# Substitutions in a nanobody against Clostridium PqqD

A tyrosine on a helix stands out at this site on coenzyme PQQ synthesis protein D (PqqD) from Clostridium. It belongs to a hydrophobic patch, with an exposed strand and a pair of glutamates nearby.

Target sequence: MEFQNQQLVKWECNNWYIREDKLIQICTQDGGSVILNPVFSNIWVNINYEITLEELWNKVKDSVTWNQFENTIEELKLYNLIYIIDVEDEFNLIFG

Starting nanobody: QVQLQESGGGLVQPGGSLRLSCAASGLTISTYNMGWFRQAPGKEREFVAMISGRTGLTDYADSVKGRFTISRDNGKNTVYLQMDSLKPEDTAVYYCAATTYPVGFILEESDVDSWGQGTQVTVSS

Folding the sequences together gives this model.
């Protein structure tokens, strides 16, 4: 994956907390609750509401491999826990 | 009717290898997250490994990382667990599991939708 244009990663769910074991627990809108494994938890917390995909990678690259990073983003997107938007597309959505 | 049938268990010496198979019927493994749990005598059933049907993403328990490899053959609707460098503490009944619960989330026994009947693995001198 190469970084094309500035892409923003955003939390889709903001109802979460850091557990005593340092893993992230997310309370989903369907009333469910999920616990992220250590790799997913590390990446999740570094989003800090929103961040560019490139900057997120730079924050975690000493702790996770590229494959772990890419797979985490894909899975979190697939299960609607994050979303990704191009910065130019976000501007267009506001004014379109 | 969903059925998960494990095979490949047996007795092996420490340092040896085994390959477990889990043949599935009544579900398509490419649309599920498939995995393995194990239960040693007197202990709770514990997570071993998991693979995403959609992405191929894998996750492993720390105790087996670098020694065990989970894989799948969608054409045969079968999941495999290659177990290398086996230790006496790997002795357990190994269960195949199917779930819609995502890889990368902490999977508990109660999150599993379907279980196999188990296959015994014994690592002994």
């Amino acid at each position: 994956m190469e970084f094309q244009n500035q892409q923003l990663v955003k939390w889709e769910c903001n109802n979460w907390y850091i557990r005593e074991d340092k893993l992230i627990q997310i309370c989903t809108q369907d009333g469910g609750s999920v616990i992220l494994n250590p790799v997913f938890s590390n990446i999740w917390v570094n989003i800090n509401y929103e961040i560019t995909l490139e900057e997120l990678w730079n924050k975690v690259k000493d702790s996770v491999t590229w494959n772990q990073f890419e797979n985490t983003i894909e899975e979190l997107k697939l299960y609607n826990l994050i979303y990704i938007i191009d910065v130019e597309d976000e501007f267009n959505l506001i004014f379109g | 009717q969903v059925q998960l049938q494990e095979s490949g268990g047996g007795l092996v010496q420490p340092g040896g290898s085994l390959r477990l198979s889990c043949a599935a019927s009544g579900l398509t493994i490419s649309t599920y997250n498939m995995g393995w749990f194990r239960q040693a005598p007197g202990k709770e059933r514990e997570f071993v490994a998991m693979i995403s049907g959609r992405t191929g993403l894998t996750d492993y328990a720390d105790s087996v990382k670098g020694r065990f490899t989970i894989s799948r053959d969608n054409g045969k609707n079968t999941v495999y667990l290659q177990m290398d460098s086996l230790k006496p503490e790997d002795t357990a009944v190994y269960y195949c599991a199917a779930t819609t619960y995502p890889v990368g989330f902490i999977l508990e026994e109660s999150d599993v939708d379907s279980w196999g009947q188990g296959t015994q693995v014994t690592v002994s001198s």

Numbering runs sequentially along each chain, without an antibody scheme. At the start, the binder's CDR3 loop meets that tyrosine, Tyr79, and the target strand around Ile35, while CDR2 lies against the target helix bearing Glu75. All structures and outcomes here are computed, so they describe predicted interface quality and have not been tested by experiment.

1. What happens with Leu57→Ala/Leu107→Pro, when the binder's Leu57 rests against target Phe40, Asn71 and Glu75 and Leu107 has no lasting contact? The pair is predicted to be advantageous and is carried forward. Ala57 only grazes Asn71, and Pro107 has no steady partner. The binder's Thr55 loses its hydrogen bond to Glu75, while its Arg54 leaves target Leu78 and gains a salt bridge to Glu75. A smaller side chain may let CDR2 settle differently, though neither substitution is tested alone.

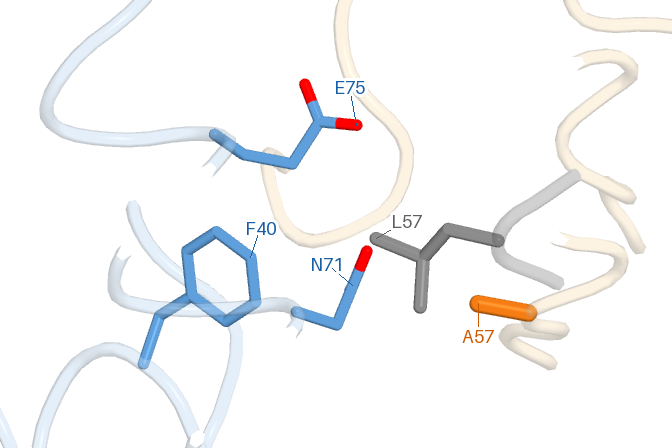
Leu57→Ala, with the old side chain gray, the new one orange, and target Phe40, Asn71 and Glu75 blue. Throughout, dashed lines are the polar contacts of just the one model drawn; the text counts only contacts that most of the models share.

2. How does Val103→Leu/Gly104→Arg/Phe105→Leu fare in CDR3, where Val103 brushes target Phe40 and Glu75, Gly104 shares a backbone hydrogen bond with target Asn37, and Phe105 sits among target Val34, Leu36, Phe40, Tyr79 and Leu81? The calculation strongly disfavors it and finds no reliable binding arrangement. Arginine may crowd the close backbone approach, but the three effects cannot be separated.

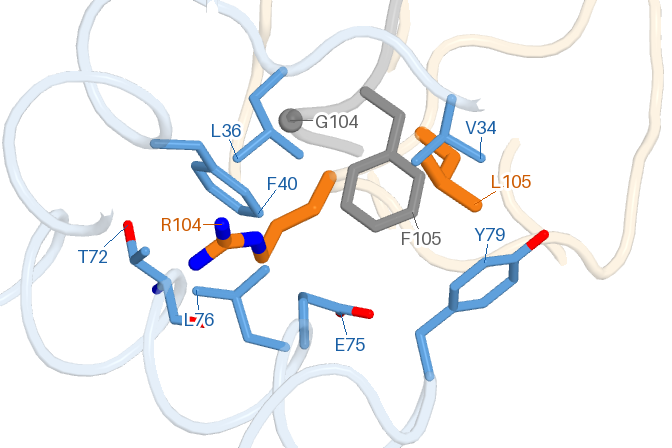
Phe105→Leu and Gly104→Arg near target Val34, Leu36, Phe40 and Tyr79.

3. What about Val103→Pro alone, given valine's faint contact with target Phe40 and Glu75? It is expected to hurt badly. Proline still brushes Phe40, so the contacts do not explain the result. Its ring restricts the backbone, which might matter to the loop's shape in this design.

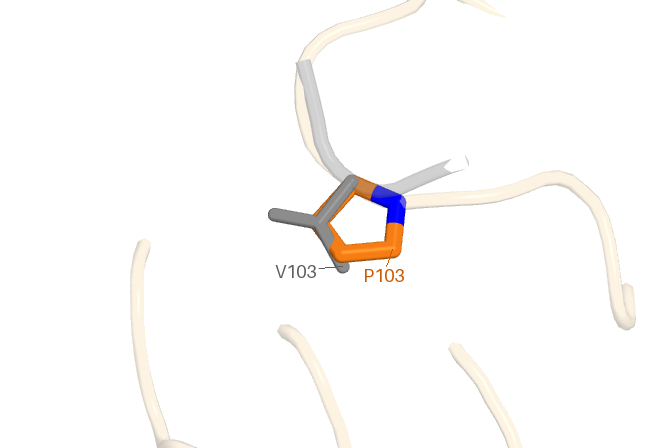
Val103→Pro in the binder, with no target residue close enough to show.

4. How does the site take Tyr101→Asn/Gly104→Val/Phe105→Tyr, which replaces the residues touching target Val34, the Asn37 backbone and the hydrophobic patch, respectively? This variant is predicted to be very damaging, and the nanobody cannot be placed with confidence. A branched side chain at 104 or a buried hydroxyl at 105 could be responsible, as could the missing ring at 101.

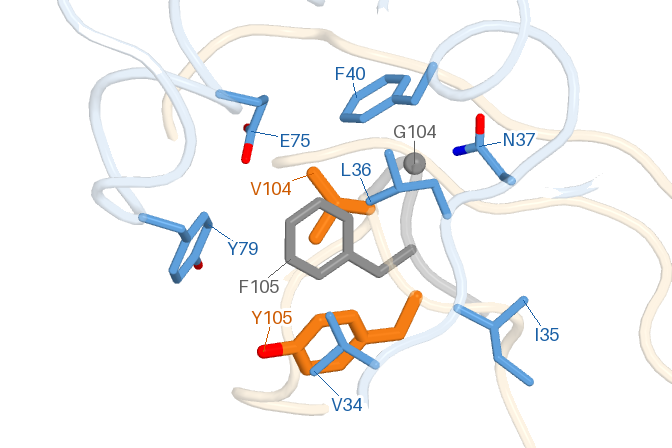
Phe105→Tyr and Gly104→Val near target Val34, Asn37, Phe40 and Tyr79.

5. What follows from Ser52→Tyr/Arg54→Trp/Gly104→Phe, where Ser52 grazes target Glu75, Arg54 forms salt bridges with target Glu74 and Glu75, and Gly104 bonds to target Asn37? The combination is heavily disfavored by the calculation. No convincing complex emerges, plausibly because it removes a complementary charge and puts large rings at two small positions.

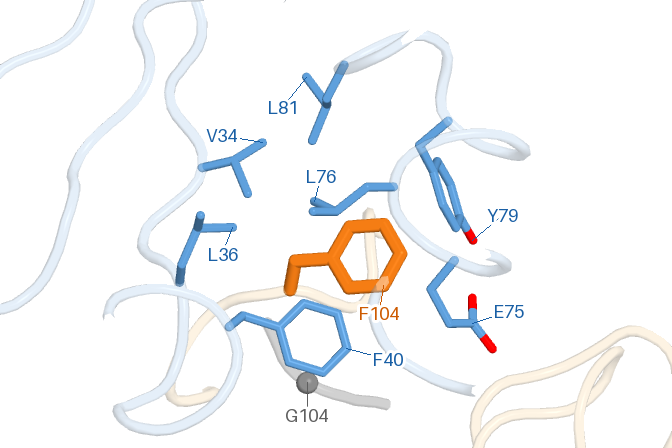
Gly104→Phe near target Leu36, Phe40, Glu75 and Tyr79.

6. And Arg54→Leu by itself, replacing the CDR2 partner of target Glu74 and Glu75? This is expected to hurt. Leucine rests against target Leu78, but the salt bridges are gone, suggesting that hydrophobic contact does not repay the loss of positive charge beside two acids.

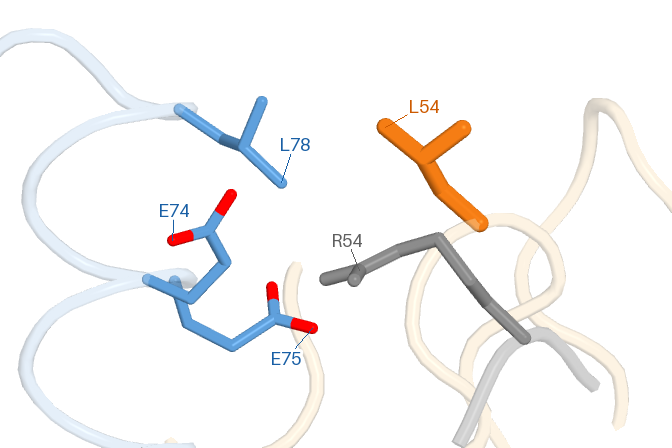
Arg54→Leu beside target Glu74, Glu75 and Leu78.

7. What does Phe105→Asn do, exchanging the ring in the target's hydrophobic patch for an amide? The predicted damage is severe, with no dependable placement of the binder. A small polar group probably leaves the patch unfilled and gives up water without finding hydrogen-bond partners.

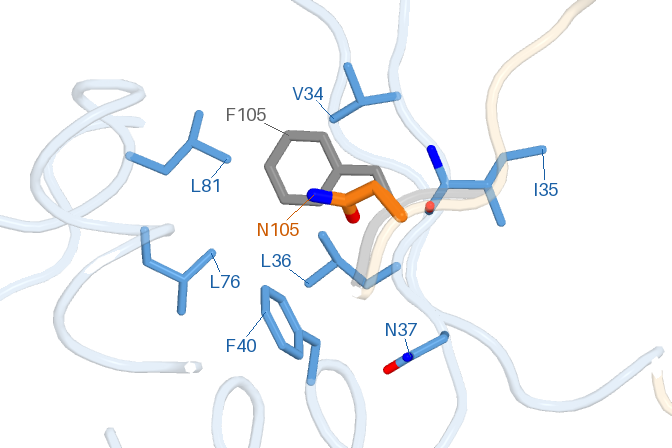
Phe105→Asn among target Val34, Leu36, Phe40 and Leu81.

8. How does Asp59→Leu turn out, when this CDR2 aspartate touches and hydrogen-bonds to target Asn37? It is strongly disfavored, and the modelled complex becomes uncertain. Leucine's side chain cannot accept that bond, and it may be a poor neighbor for a polar amide.

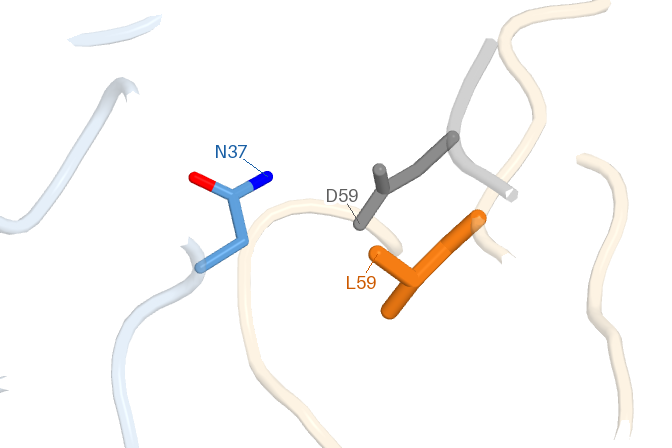
Asp59→Leu beside target Asn37.

9. What should we expect of Ile29→Val/Thr100→Lys/Val103→Pro, where Ile29 in CDR1 and Thr100 in CDR3 lack steady contacts and Val103 skims target Phe40 and Glu75? The calculation favors it, making it the best design so far. Lys100 gains a backbone hydrogen bond with target Tyr79, which the binder's Asn33 and Tyr101 now also engage, while its Asp59 lets go of target Asn37. Val29 has no steady partner, and Pro103 only brushes Phe40. The contacts around Tyr79 may explain the gain, but no single substitution can claim it. Notice that the proline disfavored on its own is carried forward in this company.

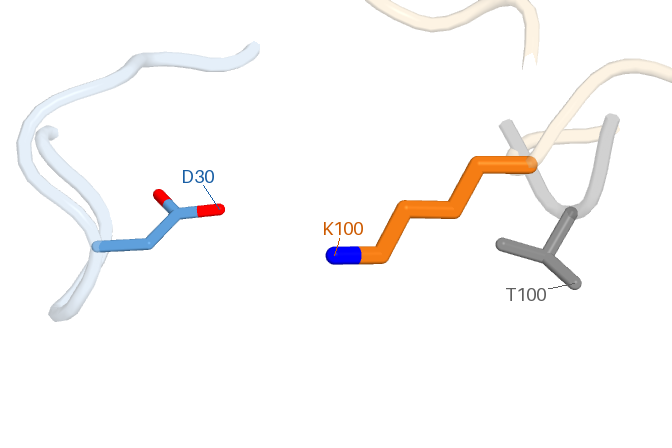
Thr100→Lys beside target Asp30.

10. Does Asp111→Thr matter, at a CDR3 position that just reaches target Ser33? It is predicted to be tolerated, with essentially no change, and Asp111 stays. Threonine makes no lasting contact, so the original touch probably contributes little in this design.

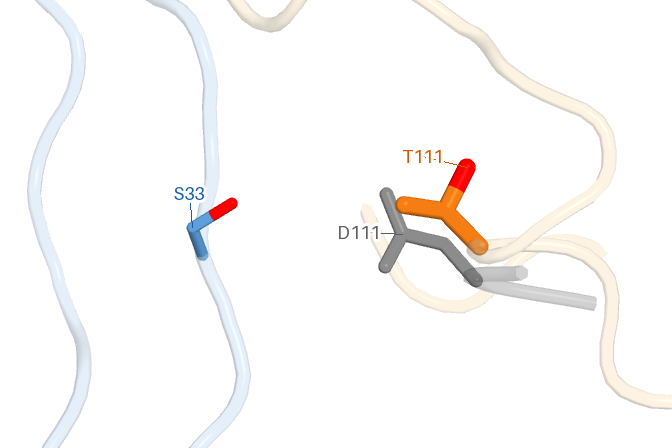
Asp111→Thr beside target Ser33.

11. What comes of Tyr101→Asp/Gly104→Ile, with the tyrosine now against target Val34 and Tyr79 and the glycine still bonded to target Asn37? The pair is expected to hurt greatly, and no trustworthy arrangement is found. Charge beside a hydrophobic surface and bulk beside a backbone bond are both plausible causes.

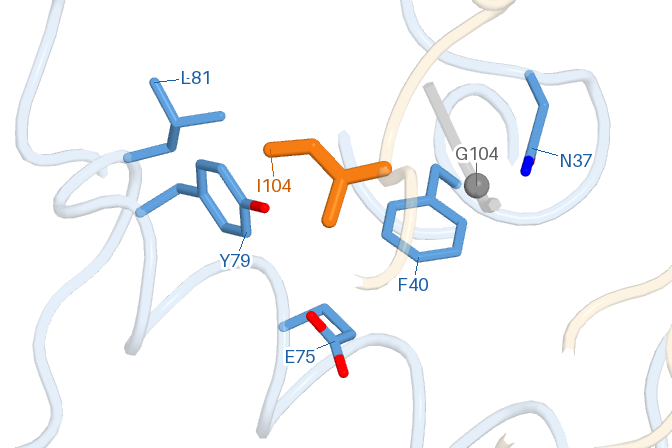
Gly104→Ile near target Asn37, Phe40 and Tyr79.

12. How about Gly104→Ser/Phe105→Asp, at the contacts with target Asn37 and the hydrophobic patch? The calculation disfavors this sharply and leaves the binder's position unresolved. Serine adds little bulk, but burying a carboxylate is generally costly, so the aspartate could be sufficient explanation.

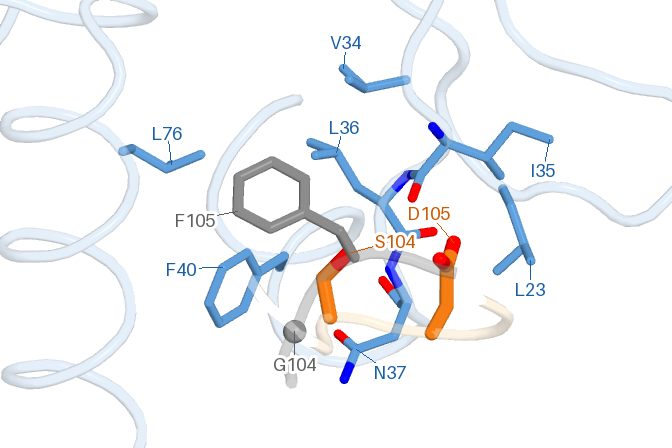
Phe105→Asp and Gly104→Ser near target Val34, Leu36, Asn37 and Phe40.

13. Where does Arg54→Asn/Gly104→Arg/Phe105→Val lead, given that Arg54 meets target Glu74, Glu75 and Leu78, Gly104 meets target Asn37, and Phe105 occupies the patch? It is predicted to be highly damaging. No credible complex results, perhaps because charge pairing, backbone fit and hydrophobic packing are disturbed together.

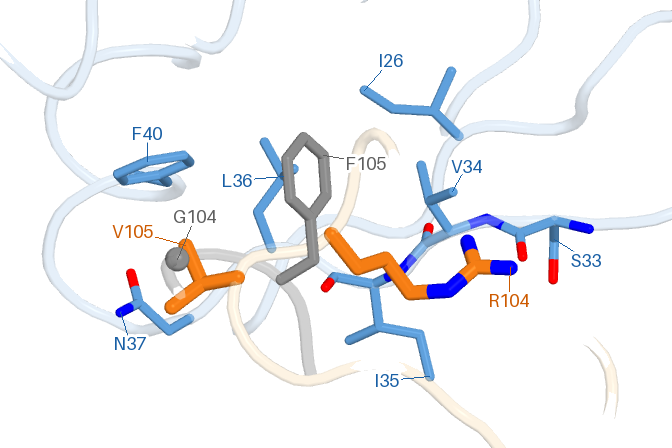
Phe105→Val and Gly104→Arg near target Val34, Leu36, Asn37 and Phe40.

14. What happens with Phe105→Ile, replacing the ring among target Val34, Leu36, Phe40, Tyr79 and Leu81? The substitution is disfavored. Isoleucine keeps only Val34, although the binder's Asp59 regains its hydrogen bond to target Asn37. Hydrophobicity alone seems insufficient, as this shorter, branched side chain probably cannot reach across the patch.

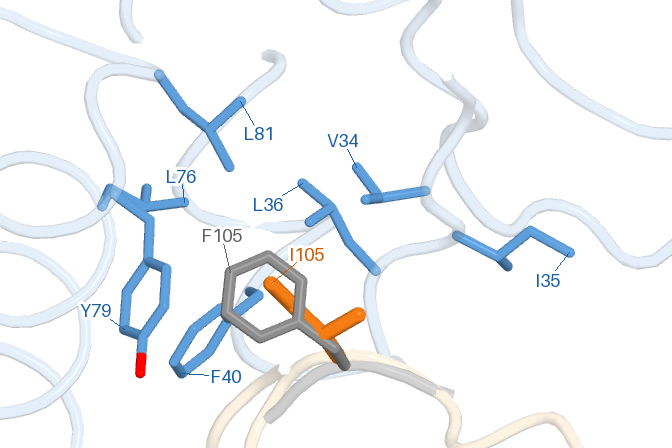
Phe105→Ile among target Val34, Leu36, Phe40, Tyr79 and Leu81.

15. How does Pro102→Tyr/Ile106→Val/Asp111→Gly fare, when Pro102 leans on target Tyr79, Ile106 touches target Leu23, Ile35 and Asn37 and pairs with the Ile35 backbone, and Asp111 grazes target Ser33? It is expected to hurt substantially, and the binder finds no clear position. Removing a proline and adding a glycine may loosen CDR3, though the individual effects are unknown.

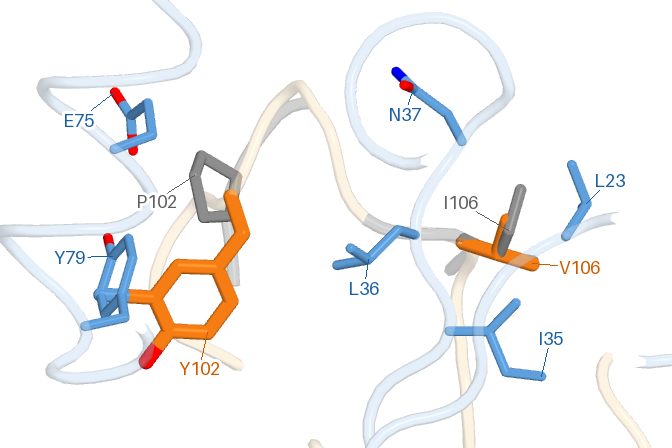
Ile106→Val and Pro102→Tyr near target Leu23, Ile35, Asn37 and Tyr79.

16. What happens with Phe105→Met, again replacing the ring that spans target Val34, Leu36, Phe40, Tyr79 and Leu81? It is expected to help and becomes the best design so far. Methionine keeps Phe40, Tyr79 and Leu81 and trades the two strand residues for target Glu75 and Leu76. The binder's Asp59 and Glu108 gain hydrogen bonds to target Asn37 and Gln25, respectively, while its Asn33 loses Tyr79 and its Ile106 loses some packing. A long, flexible, unbranched side chain can probably reach toward the helix in a way that neither a rigid ring nor isoleucine can.

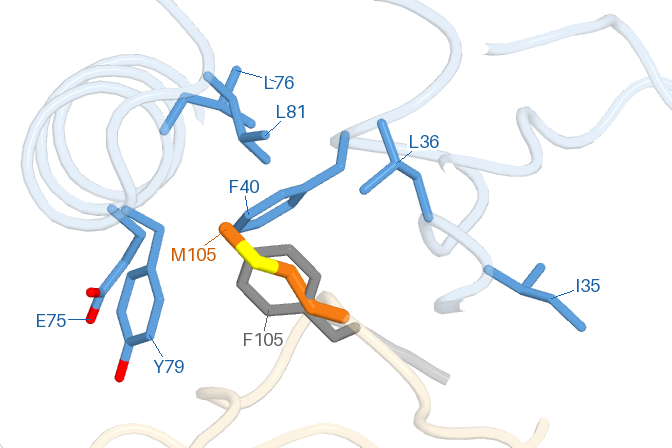
Phe105→Met among target Phe40, Glu75, Leu76, Tyr79 and Leu81.

17. What does Tyr101→Asn do alone, removing the ring that lies against target Val34 and Tyr79? It is predicted to be damaging. Asparagine touches and hydrogen-bonds to Tyr79 but loses Val34, which the binder's Met105 picks up. The new bond apparently does not make up for the broad aromatic surface.

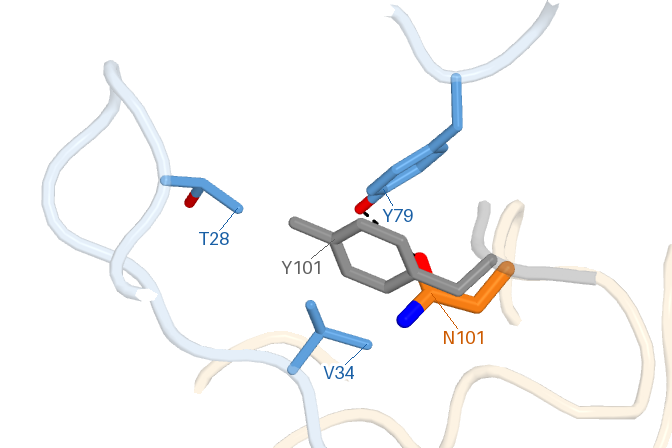
Tyr101→Asn near target Thr28, Val34 and Tyr79.

The best design overall is variant 16, carrying Ile29→Val/Leu57→Ala/Thr100→Lys/Val103→Pro/Phe105→Met/Leu107→Pro. The calculation strongly favors it over the start and models its interface with confidence.

Final sequence: QVQLQESGGGLVQPGGSLRLSCAASGLTVSTYNMGWFRQAPGKEREFVAMISGRTGATDYADSVKGRFTISRDNGKNTVYLQMDSLKPEDTAVYYCAATKYPPGMIPEESDVDSWGQGTQVTVSS

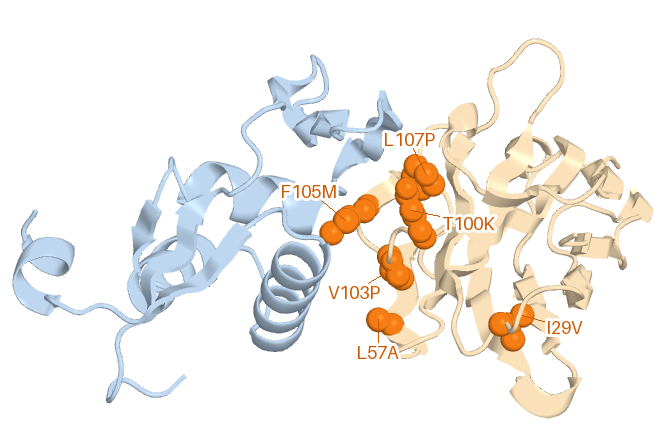
The final complex, with the target pale blue, the binder pale orange and side chains that differ from the start as orange spheres.

What does this target want from a binder? The predictions favor a CDR3 that pairs backbone to backbone, with Gly104, Ile106 and Glu108 meeting target Asn37, Ile35 and Ser33. They favor a hydrophobic side chain with reach at binder position 105, methionine ahead of phenylalanine and both ahead of isoleucine. Around target Tyr79 they favor an aromatic ring at 101, accompanied by Pro102 and by Lys100, which also forms a salt bridge with target Asp30 in the final model. In CDR2 they favor positive Arg54 facing target Glu74 and Glu75, and polar Asp59 facing target Asn37.

The predictions argue against leucine at binder position 54 or 59 and asparagine at 101 or 105, and they accept proline at 103 only alongside other changes. Every variant replacing Gly104 is strongly disfavored, so keeping glycine is prudent, although it is never changed alone.